User: The target is tyrosylprotein sulfotransferase-2 from Streptomycetaceae: MNEQEWTDGRARAHVLADGLGPADVALVHREALRVLRPVIDTAFVDAYSDAPWPPEVLPSYATALRLAREEKANGTRPRRADPGMGIGIDVRDDDGFGVLADLSPYTICAEGWSGDRLVFSADDSGASLWLWLTPRQEADLLARLAVRGIPRTALAEAPPVRR

The starting design is an 87-residue minibinder: MSKKELLIEVIEEYAEEVKKYSPELAKDVKEYLEKVKKGDISGAARRKFMSSTSDKRLKNHKSIGPEQREILRELRDKHKTLHNELQ

The predicted pose of the binder on its target:
Amino acid sequence: MNEQEWTDGRARAHVLADGLGPADVALVHREALRVLRPVIDTAFVDAYSDAPWPPEVLPSYATALRLAREEKANGTRPRRADPGMGIGIDVRDDDGFGVLADLSPYTICAEGWSGDRLVFSADDSGASLWLWLTPRQEADLLARLAVRGIPRTALAEAPPVRR
Amino acid sequence: MSKKELLIEVIEEYAEEVKKYSPELAKDVKEYLEKVKKGDISGAARRKFMSSTSDKRLKNHKSIGPEQREILRELRDKHKTLHNELQ
């Protein structure tokens, strides 16, 4: 249990509700990443050409491909690895954060980790967003979404898996 | 039953469901399963599983219909929760 979880209460799973339009989905992804940015120490994004990238994120897609090439060149990506899978993003770098936030609503997989704990999981080109939020992070995100006109019902707490 | 045992069961069920339609995907899922059984619940193994089993990838398997994709999605959702709870 990390210090933030101890002082704020335990992180709980939240899922993005169905039915939001694509612009609102993208806003939720970006605001969620802003809330989680201070605790994400490793992040990854898949960057495949057949994802439904809108034109405005194509520069970020190109940047992700460049990052994958740099990973091969410096030895952090195996030469035979799928070049579009699991591209490392440094979210403390503003350009890296922007790439992740831009691509997250459209990629088939993007993840943010705090140590070994998954805190952000975007899948299926905007159809699935899972967040693990402390009560303070949840309140922060809901306040940010309210400023954007996105109701609190856009997020639902997921029940734990039963035996 | 422990959380690890539940996670193993979910991945096993996923492998058995996809084996009916894609022996190749089932083999990849079984390789992931073996890593999980050995205690490897790393992000790298998870990312490969999630990318291979995305809804887009499953739609490319014409023999996997919408009802089966729903079953597989529910298993992936259980997997996400259990995997994270074991961290």

Where do they meet?

Advisor: Binder helices 3 and 4 lie against target strands and their neighbouring loops. There the target offers hydrophobic side chains, including Ile108, Trp113, Leu118, Trp130 and Trp132, alongside acidic ones such as Asp50 and Asp123. All structures and binding outcomes here are computed, not measured.

User: The first mutant is R57F, in helix 3, where Arg57 has no stable target contact. Does binding go up, go down or stay flat?

Advisor: Up, by a large predicted margin, so this becomes the working design. Phe57 has no stable contact either, leaving the gain without a direct explanation. It may change how the helix sits, since binder Arg47 now hydrogen-bonds to the backbone of target Gly115.

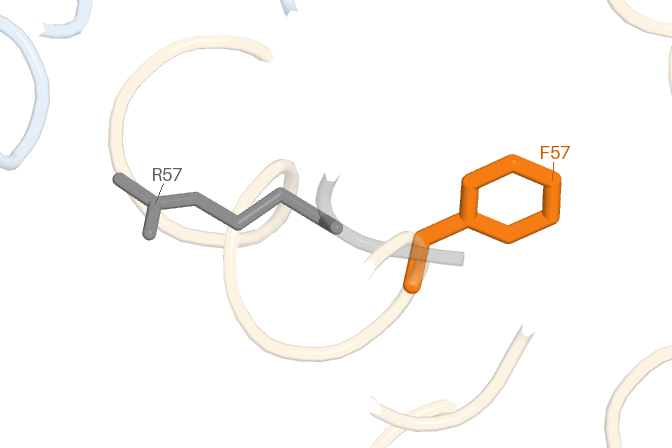
R57F is shown with the old side chain gray and the new one orange; target residues, otherwise blue, are too distant to appear. The close-ups each come from a single predicted structure, whose polar contacts are dashed; the text counts only contacts that most of the models share.

User: Next is A44T + N84D. Ala44 grazes target Asp116, while Asn84 in helix 4 packs against target Leu118 and Trp132 and bonds to that leucine's backbone. Would swapping this in improve our hit?

Advisor: No, it is a major predicted setback. The binder shifts, Thr44 makes no lasting contact, and Asp84 bonds to target Trp132 but loses the backbone bonds. Aspartate lacks asparagine's side-chain hydrogen-bond donor, which may matter, though either substitution could be responsible.

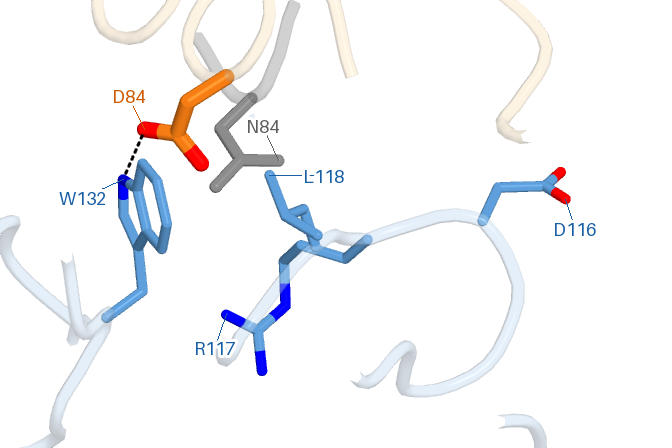
N84D is shown with target Asp116, Arg117, Leu118 and Trp132.

User: In helix 4, Lys80 forms a salt bridge with target Asp123 and a hydrogen bond with Ser121, and Leu82 rests on target Val161. Does K80F + L82E compromise recognition?

Advisor: Yes, predicted recognition suffers badly. Phe80 still packs against the target but has neither polar link, and Glu82 leaves target Val161. A carboxylate plausibly suits that hydrophobic neighbour poorly, but the two effects are not separated.

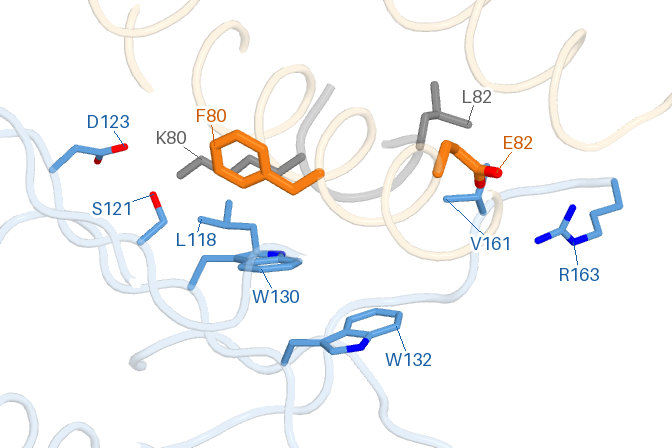
K80F + L82E is shown with target Leu118, Ser121, Asp123, Trp130 and Val161.

User: N84W replaces the asparagine lying against target Leu118 and Trp132. What does it do to the strength of the complex?

Advisor: It greatly weakens the modelled complex. Trp84 keeps the backbone bonds and reaches target Ala11, but the binder moves and its Arg47 loses target Thr42 and Trp113. The bulky ring probably fits only at the expense of contacts elsewhere.

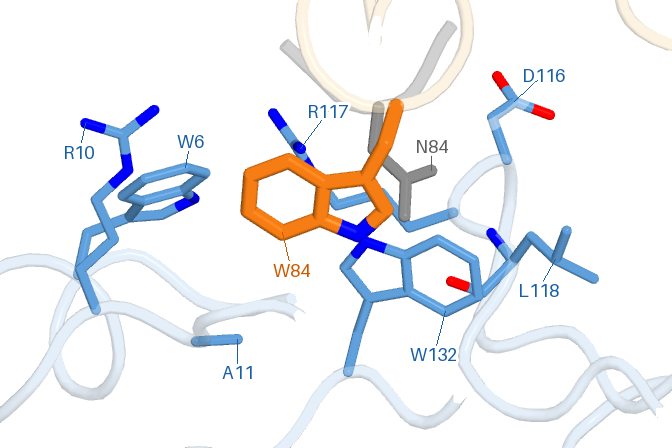
N84W is shown with target Ala11, Arg117, Leu118 and Trp132.

User: At the binder's ends, Met1 touches target Arg163, and Gln87 lies against target Asp116 and Arg117. Does M1D + Q87G undermine the working design?

Advisor: No, it is predicted to keep pace, though it is not adopted. Asp1 has no steady partner and Gly87 only brushes target Arg117, while binder Ser51 and Ser54 gain bonds to target Arg80. The terminal contacts may be dispensable, or the gains may offset them.

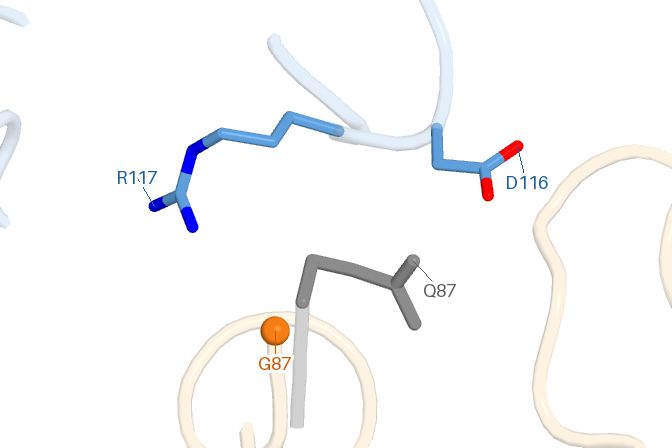
Q87G is shown with target Asp116 and Arg117.

User: In helix 4, Thr81 touches target Val161, and His83 packs against target Trp113 while bonding to the backbone of target Asp116. Would T81V + H83F make the binder better?

Advisor: Probably not; its predicted binding looks far worse. Val81 adds contact with target Trp130, and Phe83 keeps the packing but loses the hydrogen bond. A phenyl ring cannot donate that bond, which may contribute, although the valine's role is unresolved.

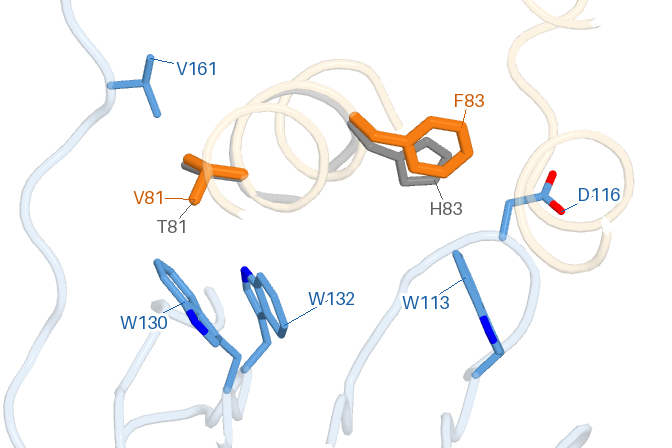
T81V + H83F is shown with target Trp113, Asp116, Trp130 and Val161.

User: In helix 3, Arg46 pairs with target Glu111 and leans on Trp113, while Ser51 touches target Phe44. Is binding up, down or flat with R46S + S51N?

Advisor: Flat in the prediction, so the working design stays. Both new residues only skim the target, and the salt bridge disappears. That bridge seems nonessential, perhaps because new packing against target Phe44 and Ile108 compensates.

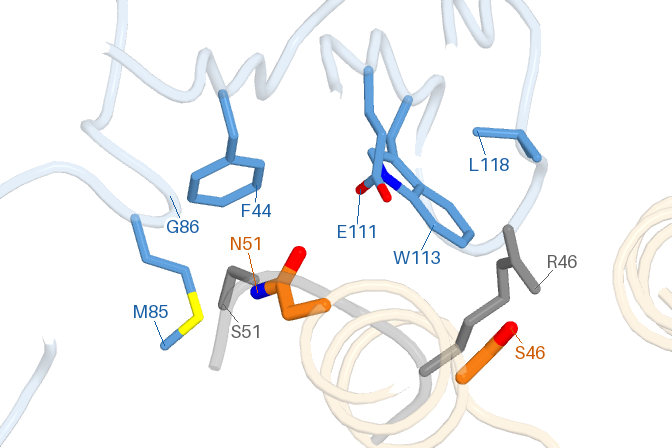
R46S + S51N is shown with target Phe44, Met85, Glu111 and Trp113.

User: Q87Y changes the terminal glutamine that rests against target Asp116 and Arg117. Would switching to it improve our hit?

Advisor: No, it is a predicted setback. Tyr87 keeps the backbone bond to target Arg117 but no longer packs against that residue, and the binder shifts. Since a mutant with glycine here holds level, accommodating the ring is a likelier problem than losing glutamine.

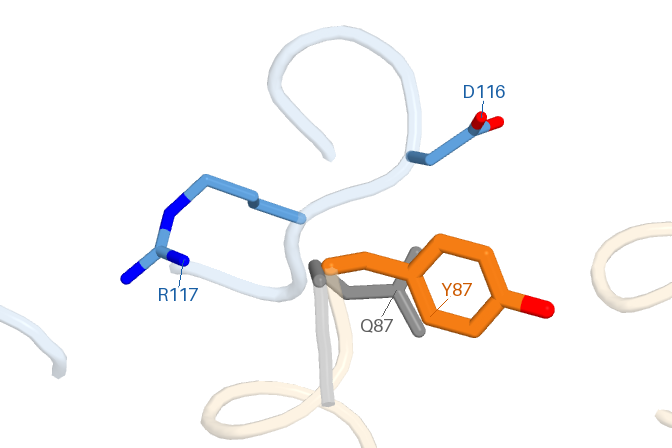
Q87Y is shown beside target Asp116 and Arg117.

User: H83Y replaces the histidine that meets target Trp113 and the Asp116 backbone. Does it compromise recognition?

Advisor: Yes, severely, according to the prediction. Tyr83 retains both interactions, so its own contacts do not explain the drop, but binder Arg47, Met50 and Ser51 each lose one. Both mutants with a larger ring here disturb helix 3 contacts, suggesting that histidine's size matters.

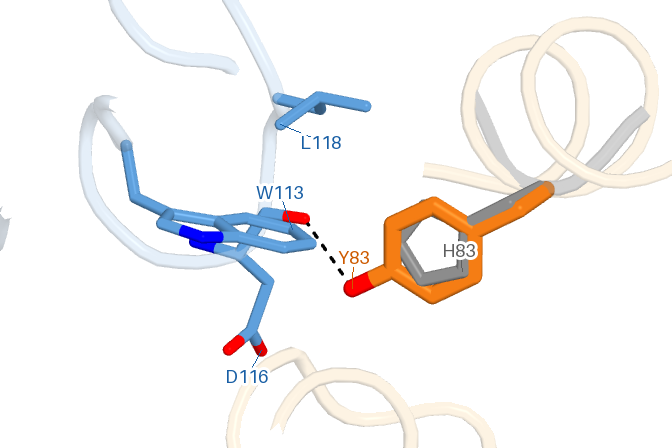
H83Y is shown with target Trp113, Asp116 and Leu118.

User: R73H + N84K alters helix 4, where Arg73 grazes target Asp124 and Asn84 bonds to target Arg117 and Leu118. What happens to the strength of the complex?

Advisor: It is predicted to fall sharply. No reliable binding arrangement emerges, so the new contacts cannot be read. A long, charged lysine may fit poorly where a compact amide sat, consistent with the other position 84 mutants, but R73H could contribute.

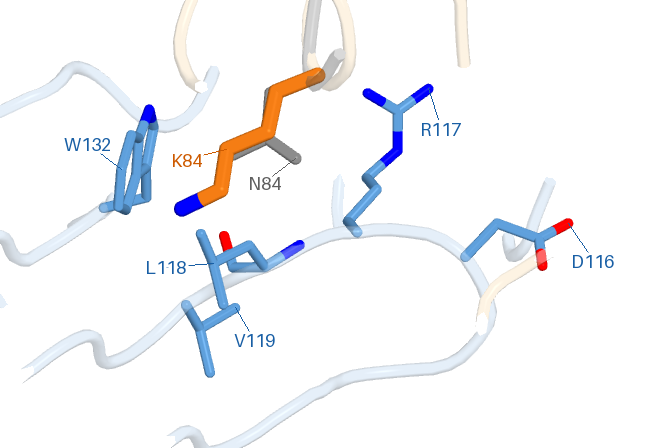
N84K is overlaid on the earlier design's pose, near target Arg117, Leu118 and Trp132.

User: Asp55 in helix 3 touches target Tyr48 and sits near the like charge of target Asp82. Does D55G undermine what already works?

Advisor: No, computed binding keeps pace, and the working design retains aspartate. Gly55 scarcely reaches target Tyr48. Relief from charge repulsion may balance the reduced packing and glycine's tendency to loosen helices.

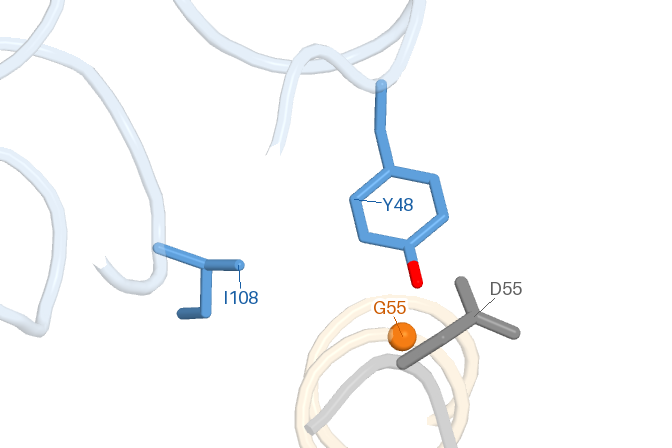
D55G is shown with target Tyr48 and Ile108.

User: His61 in helix 3 has no stable target contact, while Asp77 in helix 4 touches and hydrogen-bonds to target Trp130. Would H61Y + D77M make the binder better?

Advisor: Probably, yes. Predicted binding improves, and both substitutions join R57F in the working design. Tyr61 packs against target Ile108 and Asp124 and bonds to target Asp124 and Ser125. Met77 lies against target Asp123 and Trp130. Tyrosine's longer reach and the removal of a negative charge beside a target aspartate could both help, though this pair cannot apportion the credit.

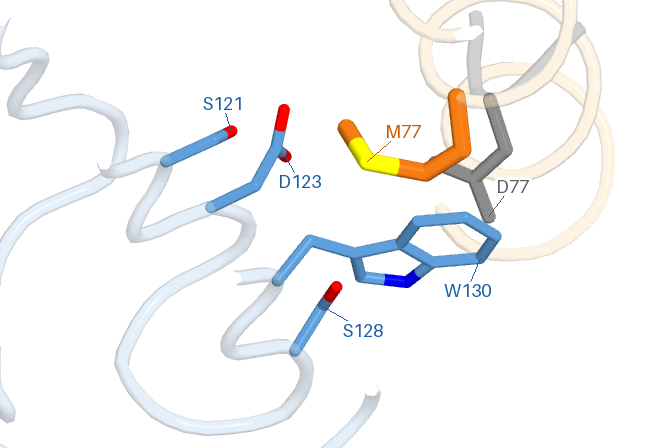
D77M is shown with target Ser121, Asp123, Ser128 and Trp130.

User: Ser54 in helix 3 now lightly touches target loop residues Arg80, Met85 and Gly86. Does S54L send binding up, down or neither?

Advisor: Down, steeply, in the prediction. Leu54 finds no stable partner, and binder Ser51, Asp55 and Phe57 lose contacts with target Arg80, Ala81 and Ile108, respectively. A small side chain probably lets the helix sit close to this loop.

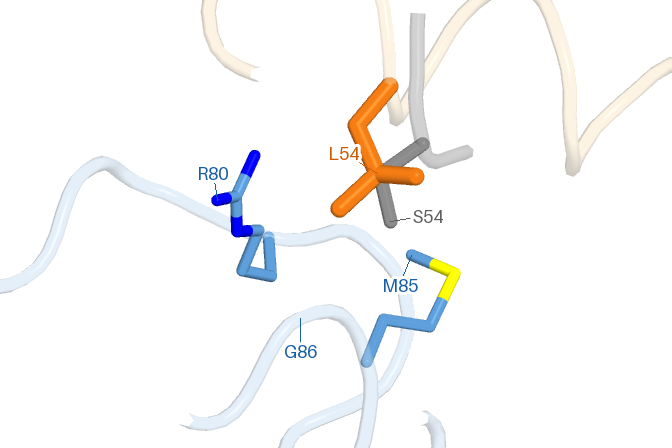
S54L is shown with target Arg80, Met85 and Gly86.

User: Asp55 now rests on target Arg80 and Ala81, bonding to the latter's backbone, and Tyr61 engages target Ile108, Asp124 and Ser125. Would swapping in D55G + Y61H improve our hit?

Advisor: No, the computed result is a setback. His61 loses the tyrosine's contacts, and Gly55 makes only glancing ones. The earlier neutral D55G result points toward tyrosine as the important loss, with the caveat that Asp55 has different partners in this design.

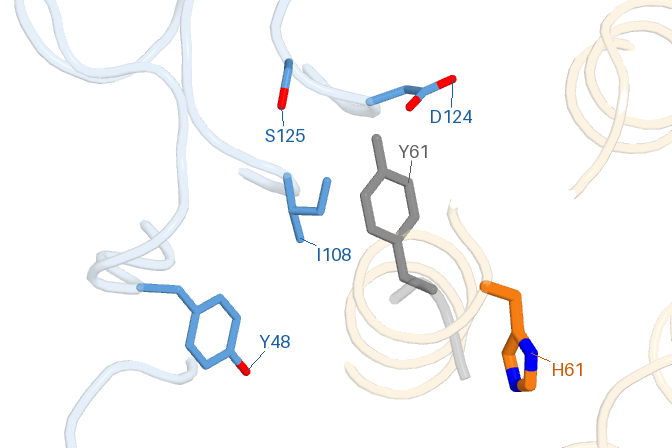
Y61H is shown with target Tyr48, Ile108, Asp124 and Ser125.

User: Binder Lys80 now bridges to target Glu111 and Asp123, bonds to Ser121 and packs against Leu118 and Trp132. Does K80L compromise recognition?

Advisor: No, predicted recognition is essentially unaffected, and lysine stays. Leu80 packs against target Leu118 and Trp130, while binder Arg76 picks up a salt bridge to target Glu111. Hydrophobic packing and a neighbouring charge apparently can stand in for lysine.

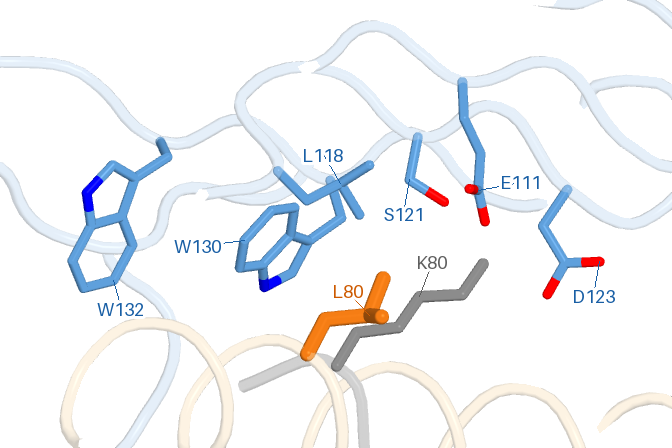
K80L is shown with target Glu111, Leu118, Asp123 and Trp130.

User: In the working design, Phe57 now touches target Ile108. What does F57K do to the strength of the complex?

Advisor: It weakens the modelled complex greatly. Lys57 makes no lasting contact, and binder Ser51 and Asp55 lose their hold on target Arg80. With both arginine and lysine faring much worse than phenylalanine, a hydrophobic ring here probably helps seat helix 3.

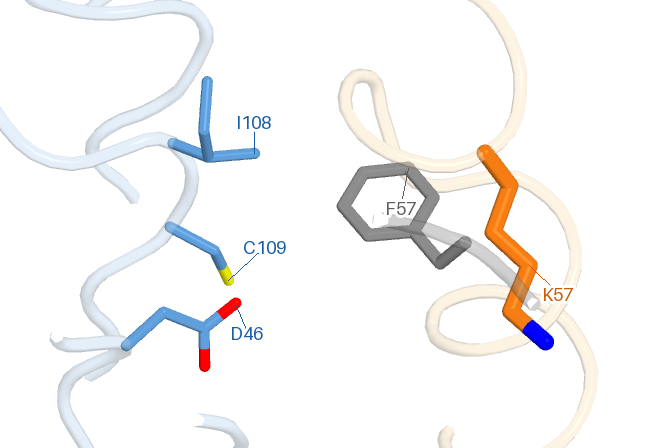
F57K is shown with target Asp46, Ile108 and Cys109.

User: Lys62 in helix 3 pairs with target Asp50, and Gln87 contacts target Asp116 and Arg117. Does K62R + Q87D undermine the working design?

Advisor: Yes, it is expected to bind less well. Arg62 preserves the salt bridge, whereas Asp87 loses the backbone bond and barely reaches target Arg117. Repulsion from target Asp116 is a plausible cause, although neither substitution is tested alone.

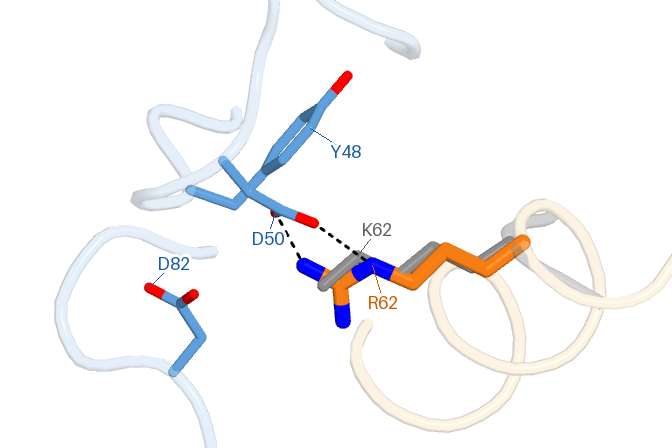
K62R is shown with target Tyr48, Asp50 and Asp82.

User: Which design comes out best, and what does this target want from a binder?

Advisor: The best carries R57F + H61Y + D77M, with a confidently modelled interface and far better predicted binding than the start: MSKKELLIEVIEEYAEEVKKYSPELAKDVKEYLEKVKKGDISGAARRKFMSSTSDKFLKNYKSIGPEQREILRELRMKHKTLHNELQ

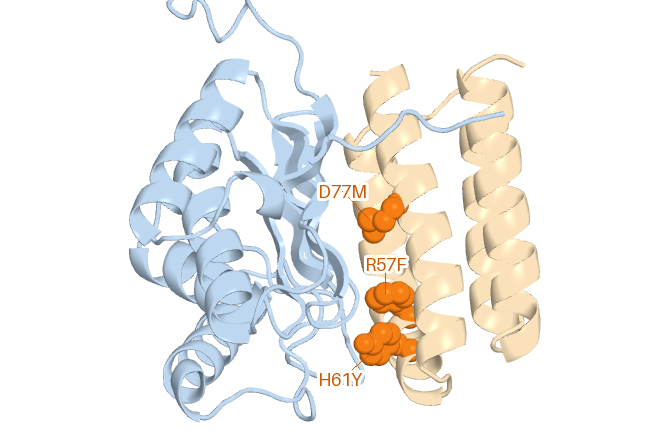
The final complex is shown with the target pale blue, the binder pale orange and the substituted side chains as orange spheres.

In binder helix 3, the predictions favor phenylalanine over a positive side chain at 57, a small residue such as serine at 54, and tyrosine at 61 to reach target Ile108, Asp124 and Ser125.

In helix 4, they favor histidine at 83 and asparagine at 84, compact polar residues that pack against target tryptophans while bonding to the target backbone. Methionine at 77, threonine at 81 and leucine at 82 are supported only by paired substitutions. Position 80 accepts lysine or leucine, both able to pack against target Leu118, and the salt bridges from binder positions 46 and 80 appear replaceable.

The predictions argue against extra bulk at binder positions 54, 83 and 84, against tyrosine at 87 and, less certainly, against a charge at 84 or an acid at 82 or 87.